The target was an ABM domain-containing protein from Methylobacteriaceae, possibly a single domain of it: MKHLTVIECPIVFPGENEFGASSIDMLPRLGIAGGLESRHIRVLDERIIAVCIWRSSFCAKLFFDTAWHERAASLWGEAYQIRFEAIENASAA

The starting design was a minibinder of 77 residues: SERERAEESADVAFEIIDVLELPMPRLSPRNQRRLRSIRRRVERALAAGDLEAMDRINDEFMVLVVELVDLLQRQRQ

The predicted pose of the binder on its target:
Amino acid sequence: MKHLTVIECPIVFPGENEFGASSIDMLPRLGIAGGLESRHIRVLDERIIAVCIWRSSFCAKLFFDTAWHERAASLWGEAYQIRFEAIENASAA
Amino acid sequence: SERERAEESADVAFEIIDVLELPMPRLSPRNQRRLRSIRRRVERALAAGDLEAMDRINDEFMVLVVELVDLLQRQRQ
Repeated sequence: MKHLTVIECPIVFPGENEFGASSIDMLPRLGIAGGLESRHIRVLDERIIAVCIWRSSFCAKLFFDTAWHERAASLWGEAYQIRFEAIENASAA
Repeated sequence: SERERAEESADVAFEIIDVLELPMPRLSPRNQRRLRSIRRRVERALAAGDLEAMDRINDEFMVLVVELVDLLQRQRQ
């Protein structure tokens, strides 16, 4: 069962904060984040929208763990949203 | 190259469209039409090699994806 994650967050460049982290650094990276099959990133209305397709909900939840959310809150405050949807294919329905 | 970027953008859009078509019956008729329209527009922009159109379409598509995923997530409750 595939899983979609949609992240909306502010744009933070390297060096714009005391930690040196950027918004892009927070996002899952292809070839590194386990189970990440693809990602599509756009900048819209001065914020980032990232759509990630995962092999499973398990893989997505492993990436977006408590530590990830703590880092996200540190970087973005309350100005981010993340949505999850498990997508069943026709054979599963 | 600019053409390669357009092709890559179209490929990613098609991948997301294909995933969202799996729950198509859970979408309203209006949203089904919006998703089908996006696919046709991506196909036309790709065939024309029109990078500016492709970028515009992908921006519109991202807004639609946010709306559809939000809707689908709320239906699961």

The site lay across the target's β-strands. A hydrophobic patch of L4, V6, I49, V51, I53 and I87 was accompanied by polar S38 and H40 and by charged residues including R42, R83 and E85. The binder engaged this surface through helices 1 and 3. All structures and binding outcomes described here were computed predictions, not measurements.

## Candidate 1: V12M and R26M

Together, V12M and R26M in helix 1 scored about level with the starting design, which remained the running best. M12 rested against target H40 as valine had, while M26 gave up a salt bridge to target E85. Among other shifts, binder L22 and P25 gained contacts with target A90. Gains may have offset losses, but neither change was isolated.

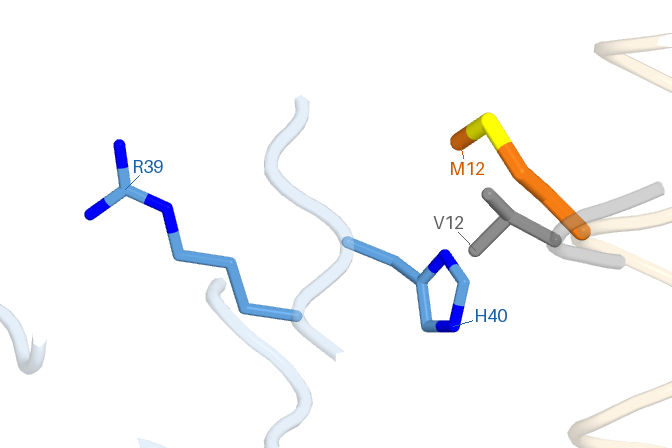
V12M is shown near target R39 and H40, with the old side chain gray, the new one orange and target residues blue. Only one of the repeated predictions is pictured each time, with dashes for its possible hydrogen bonds; only those that persist from model to model count as bonds in the text.

## Candidate 2: P23D

P23D made little difference by the score and was not kept. The helix 1 aspartate still touched target I87 and added a hydrogen bond to the backbone of E88. It also brought negative charge close to target E85, and that repulsion may have cancelled the benefit.

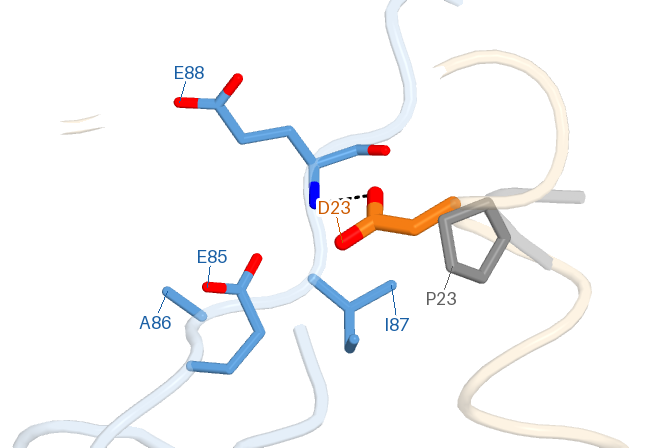
P23D is shown with target E85, A86, I87 and E88.

## Candidate 3: V66K

The calculation disfavored V66K in helix 3, and valine stayed. Valine had packed against target E8 and I49. Lysine reached V6 and R83 and formed a salt bridge with E8, but left I49. The ion pair probably failed to repay the lost hydrophobic contact and the cost of stripping water from a charge.

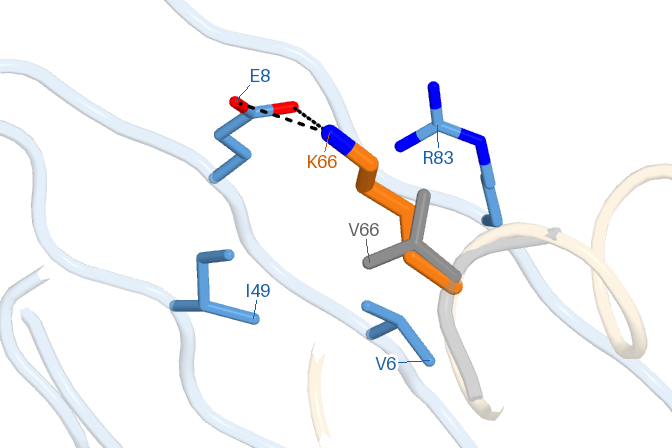
V66K is shown with target V6, E8, I49 and R83.

## Candidate 4: E15K

The charge reversal E15K performed on a par with the running best and was set aside. The helix 1 glutamate had hydrogen-bonded to target S38 and lain against I53, whereas lysine only grazed them. Binder I16 picked up contact with I53, perhaps compensating.

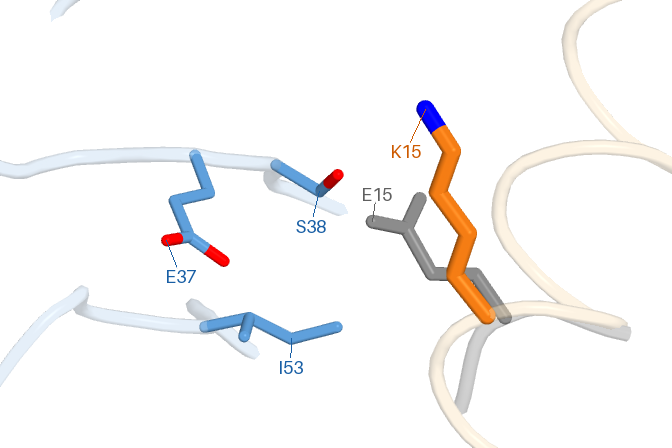
E15K is shown beside target E37, S38 and I53.

## Candidate 5: Q73F

Q73F underperformed in silico and was dropped. From helix 3, glutamine had leaned on target R83 and made hydrogen bonds with the F84 backbone and with E85. Phenylalanine, whose side chain cannot form such bonds, scarcely reached F84 and E85. This edge of the site appeared to suit a polar group better than an aromatic ring.

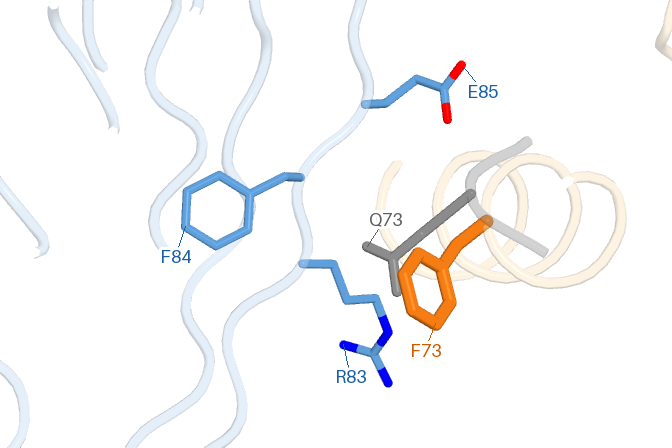
Q73F is shown with target R83, F84 and E85.

## Candidate 6: N58V

With N58V in helix 3, the score was essentially unchanged, and the running best stood. Valine preserved the packing against target R42 but lost asparagine's hydrogen bond to H40. Binder E15 bonded to that histidine instead, which may have made the loss tolerable.

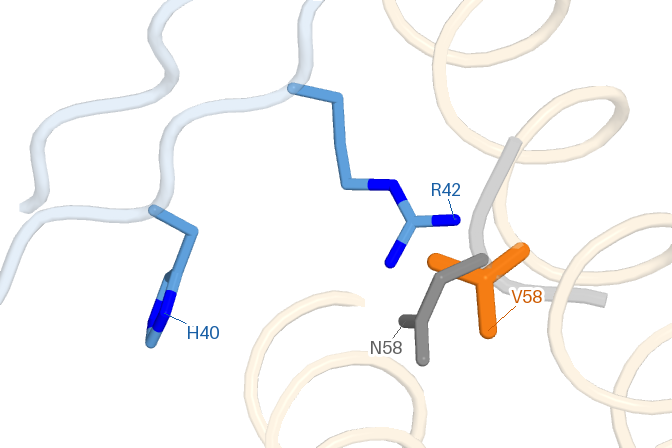
N58V is shown with target H40 and R42.

## Candidate 7: F61L

F61L was superior by the score and became the running best. Neither residue at this helix 3 position touched the target steadily. Elsewhere, binder E15 gained a hydrogen bond to target H40, and binder V19 and L22 reached target K2. Some other helix 1 packing disappeared, as did the salt bridge from binder R26 to target E85. The smaller side chain may have let the helices settle differently, but the contacts gave no clear explanation.

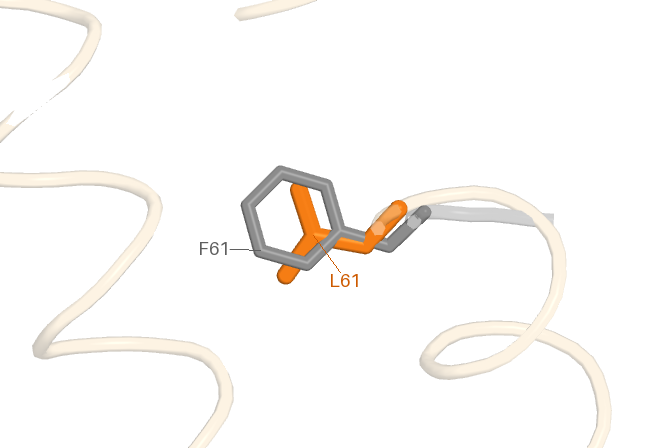
F61L is shown with no target residue close enough to be drawn.

## Candidate 8: V66I

Adding V66I gave a design expected to be a stronger binder, and the change was carried forward with F61L. Isoleucine met the same target residues as valine, E8 and I49. Its extra carbon plausibly filled the space more snugly while preserving the branched, nonpolar character that lysine had lacked.

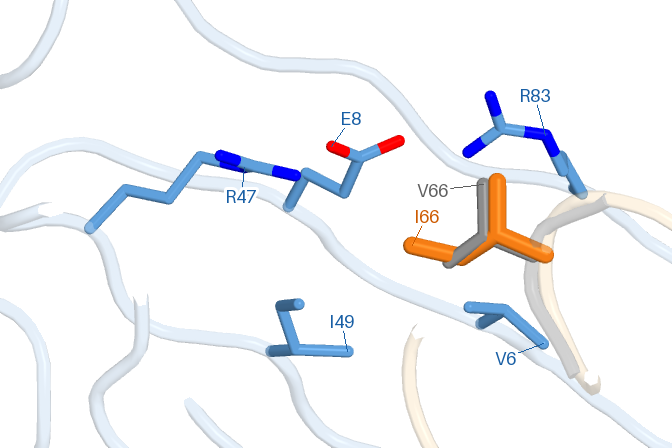
V66I is shown among target V6, E8, R47, I49 and R83.

## Candidate 9: R76V

R76V was far inferior by the score and was discarded. Arginine, near the end of helix 3, had formed a salt bridge with target E85, which the short, uncharged valine hardly reached. Binder R26 regained its own bridge to E85 without rescuing the design, suggesting that the placement of the positive charge mattered.

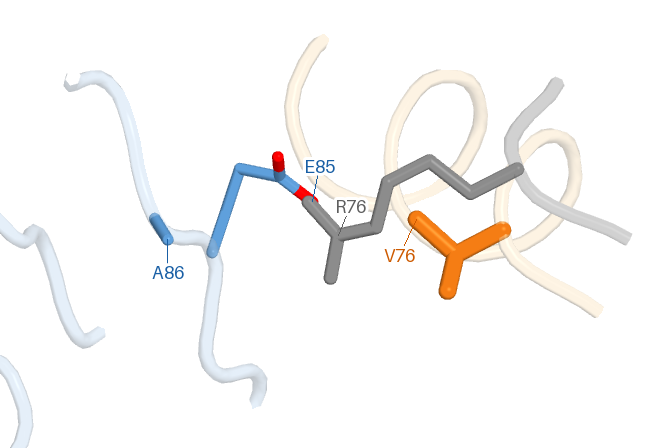
R76V is shown next to target E85 and A86.

## Candidate 10: V19G

The calculation strongly disfavored V19G, so valine was retained. It had nestled against target K2, L4 and I87, while glycine kept only a faint contact with I87. Binder L22 and P23 also lost packing, against target K2 and I87 respectively. Removing the side chain probably left a hydrophobic gap, and glycine's flexibility may have loosened helix 1 as well.

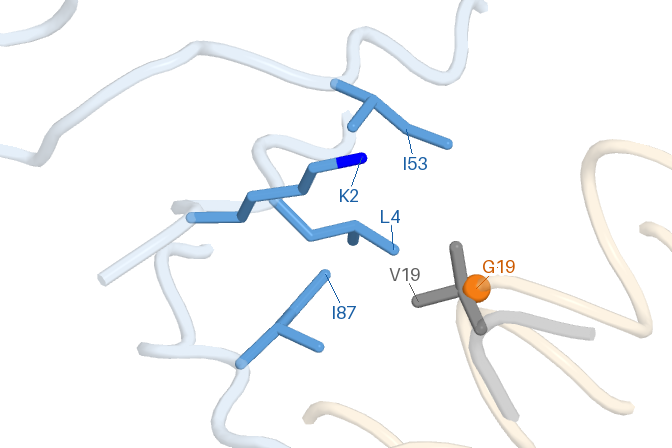
V19G is shown with target K2, L4, I53 and I87.

## Candidate 11: D55Q

D55Q was neither favored nor disfavored, and aspartate stayed. In helix 3, glutamine replaced the salt bridge to target R42 with a hydrogen bond, and the backbone hydrogen bond to that residue survived. A neutral side chain seemed sufficient, perhaps because binder D59 still paired with the arginine.

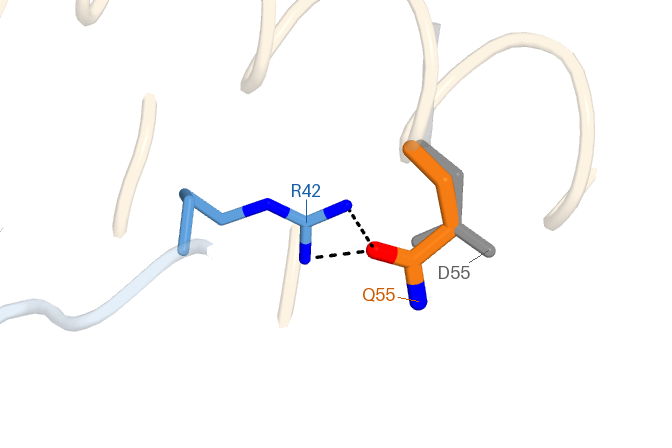
D55Q is shown with target R42.

## Candidate 12: N58M

N58M was expected to give a weaker binder and was not adopted. Methionine lay against target R42 as asparagine had, but the backbone hydrogen bond between binder D55 and R42 was lost. Since valine had been tolerated here earlier, methionine's shape or bulk was a likelier cause than its nonpolar character, although the contacts left this uncertain.

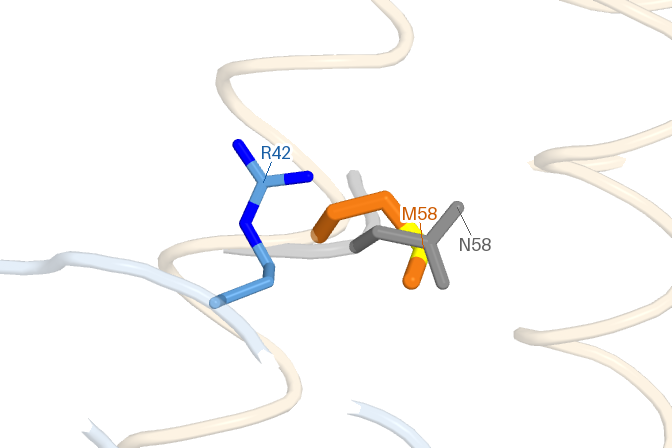
N58M is shown beside target R42.

## Candidate 13: V12S and L27Y

The pair V12S and L27Y outperformed the running best in silico, and both joined F61L and V66I. Serine turned a nonpolar contact with target H40 into a hydrogen bond, and binder E15 gained packing against the same ring. Loop residue 27 had no lasting target contact as either leucine or tyrosine. A hydroxyl is a natural partner for histidine, but the gain could not be assigned to either change alone.

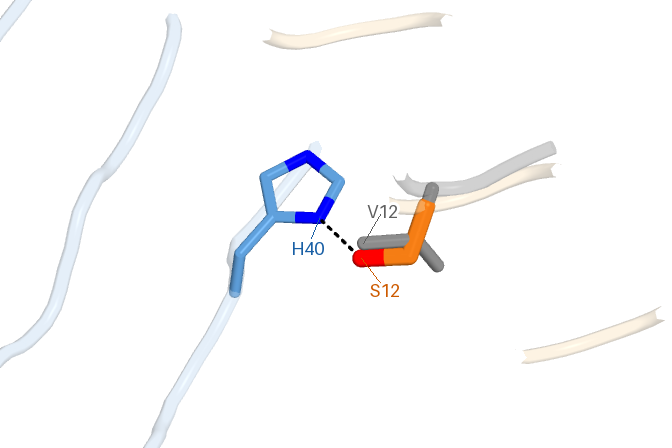
V12S is shown with target H40.

## Candidate 14: N58E

N58E roughly matched the running best by the score and was not kept. Glutamate maintained the packing against target R42 and added a salt bridge. That arginine already paired with binder D55 and D59, so another acid may have had little to offer. Tolerance of glutamate also suggested that length alone had not been methionine's problem.

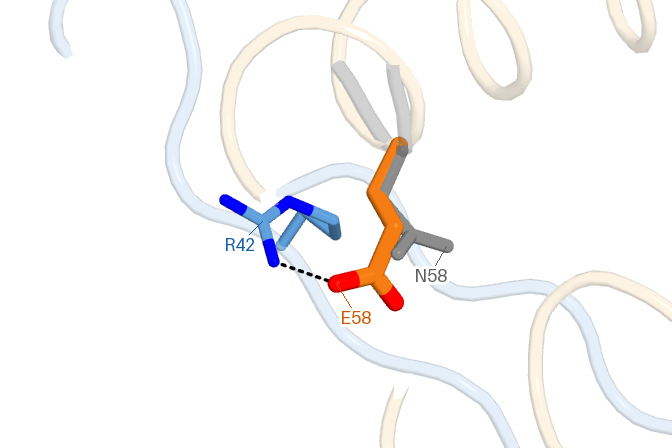
N58E is shown next to target R42.

## Candidate 15: D55T

The calculation was largely indifferent to D55T, leaving the running best in place. Threonine lost the salt bridge to target R42 and only brushed that residue. As with glutamine, the result implied that the charge at binder position 55 was dispensable while D59 remained.

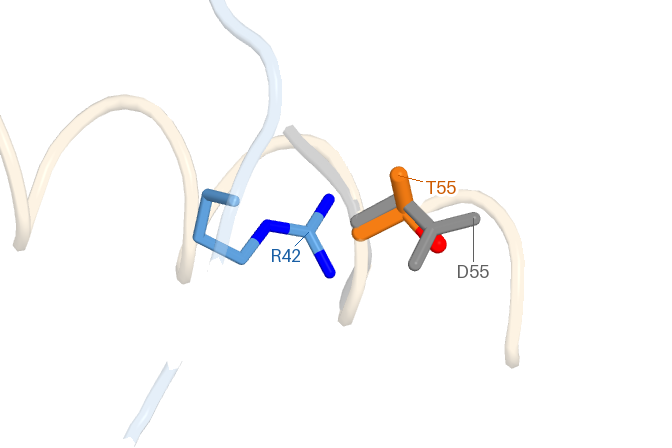
D55T is shown near target R42.

## Candidate 16: P23A

P23A left the score about where it was and was not carried forward. Proline had rested on target I87, whereas alanine made only glancing contact with I87 and E88. Binder L22 also left I87, but binder L72 came against target E85 and I87, possibly making up the difference.

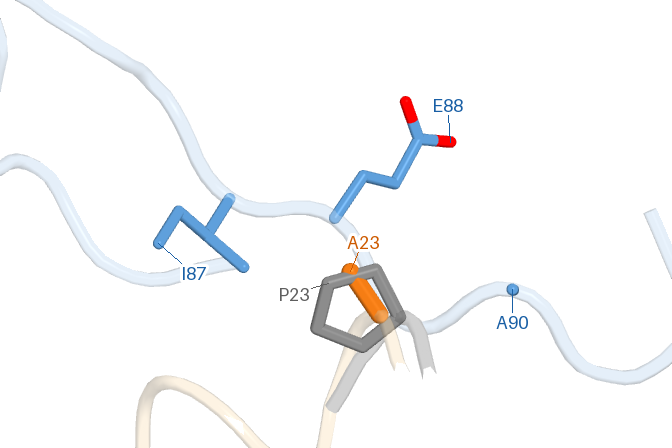
P23A is shown with target I87, E88 and A90.

## What the predictions favored

The best design overall carried V12S, L27Y, F61L and V66I. It was far superior to the start by the score, and its interface was predicted with confidence.

Its sequence was: SERERAEESADSAFEIIDVLELPMPRYSPRNQRRLRSIRRRVERALAAGDLEAMDRINDELMVLVIELVDLLQRQRQ

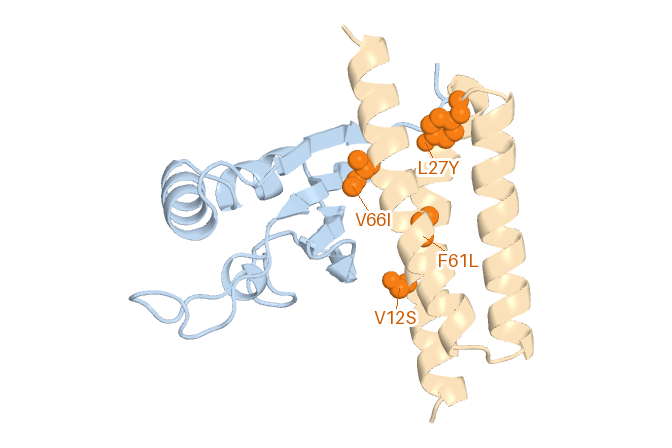
The final complex is shown with the target pale blue, the binder pale orange and the side chains that differ from the start as orange spheres.

The predictions favored nonpolar side chains over the target's hydrophobic strands. Binder V19 covered target L4 and I87, and at binder position 66, facing target I49 and E8, isoleucine was preferred to valine and valine to lysine. Binder M62 spanned target H40, R42, I49 and V51, and binder L22 lay against target K2, I87 and N89, although neither was varied. Away from direct contact, leucine was favored over phenylalanine at binder position 61.

Around this patch, the calculation favored well-placed polar partners: binder R76 for target E85, and binder Q73 for E85 and the F84 backbone. Binder S12 bonded to target H40, but was tested only together with Y27. The salt bridges from binder D59 to target R42 and from binder D70 to target R83 persisted untested. Binder positions 15, 23 and 55 tolerated the substitutions tried, and position 58 accepted valine or glutamate.

By these predictions, the changes most to be avoided were glycine at binder position 19 and valine at 76, followed by lysine at 66, phenylalanine at 73 and methionine at 58. New salt bridges from positions 58 and 66 brought no advantage. The modelled target rewarded a close hydrophobic fit, with the polar contacts around E85 left intact.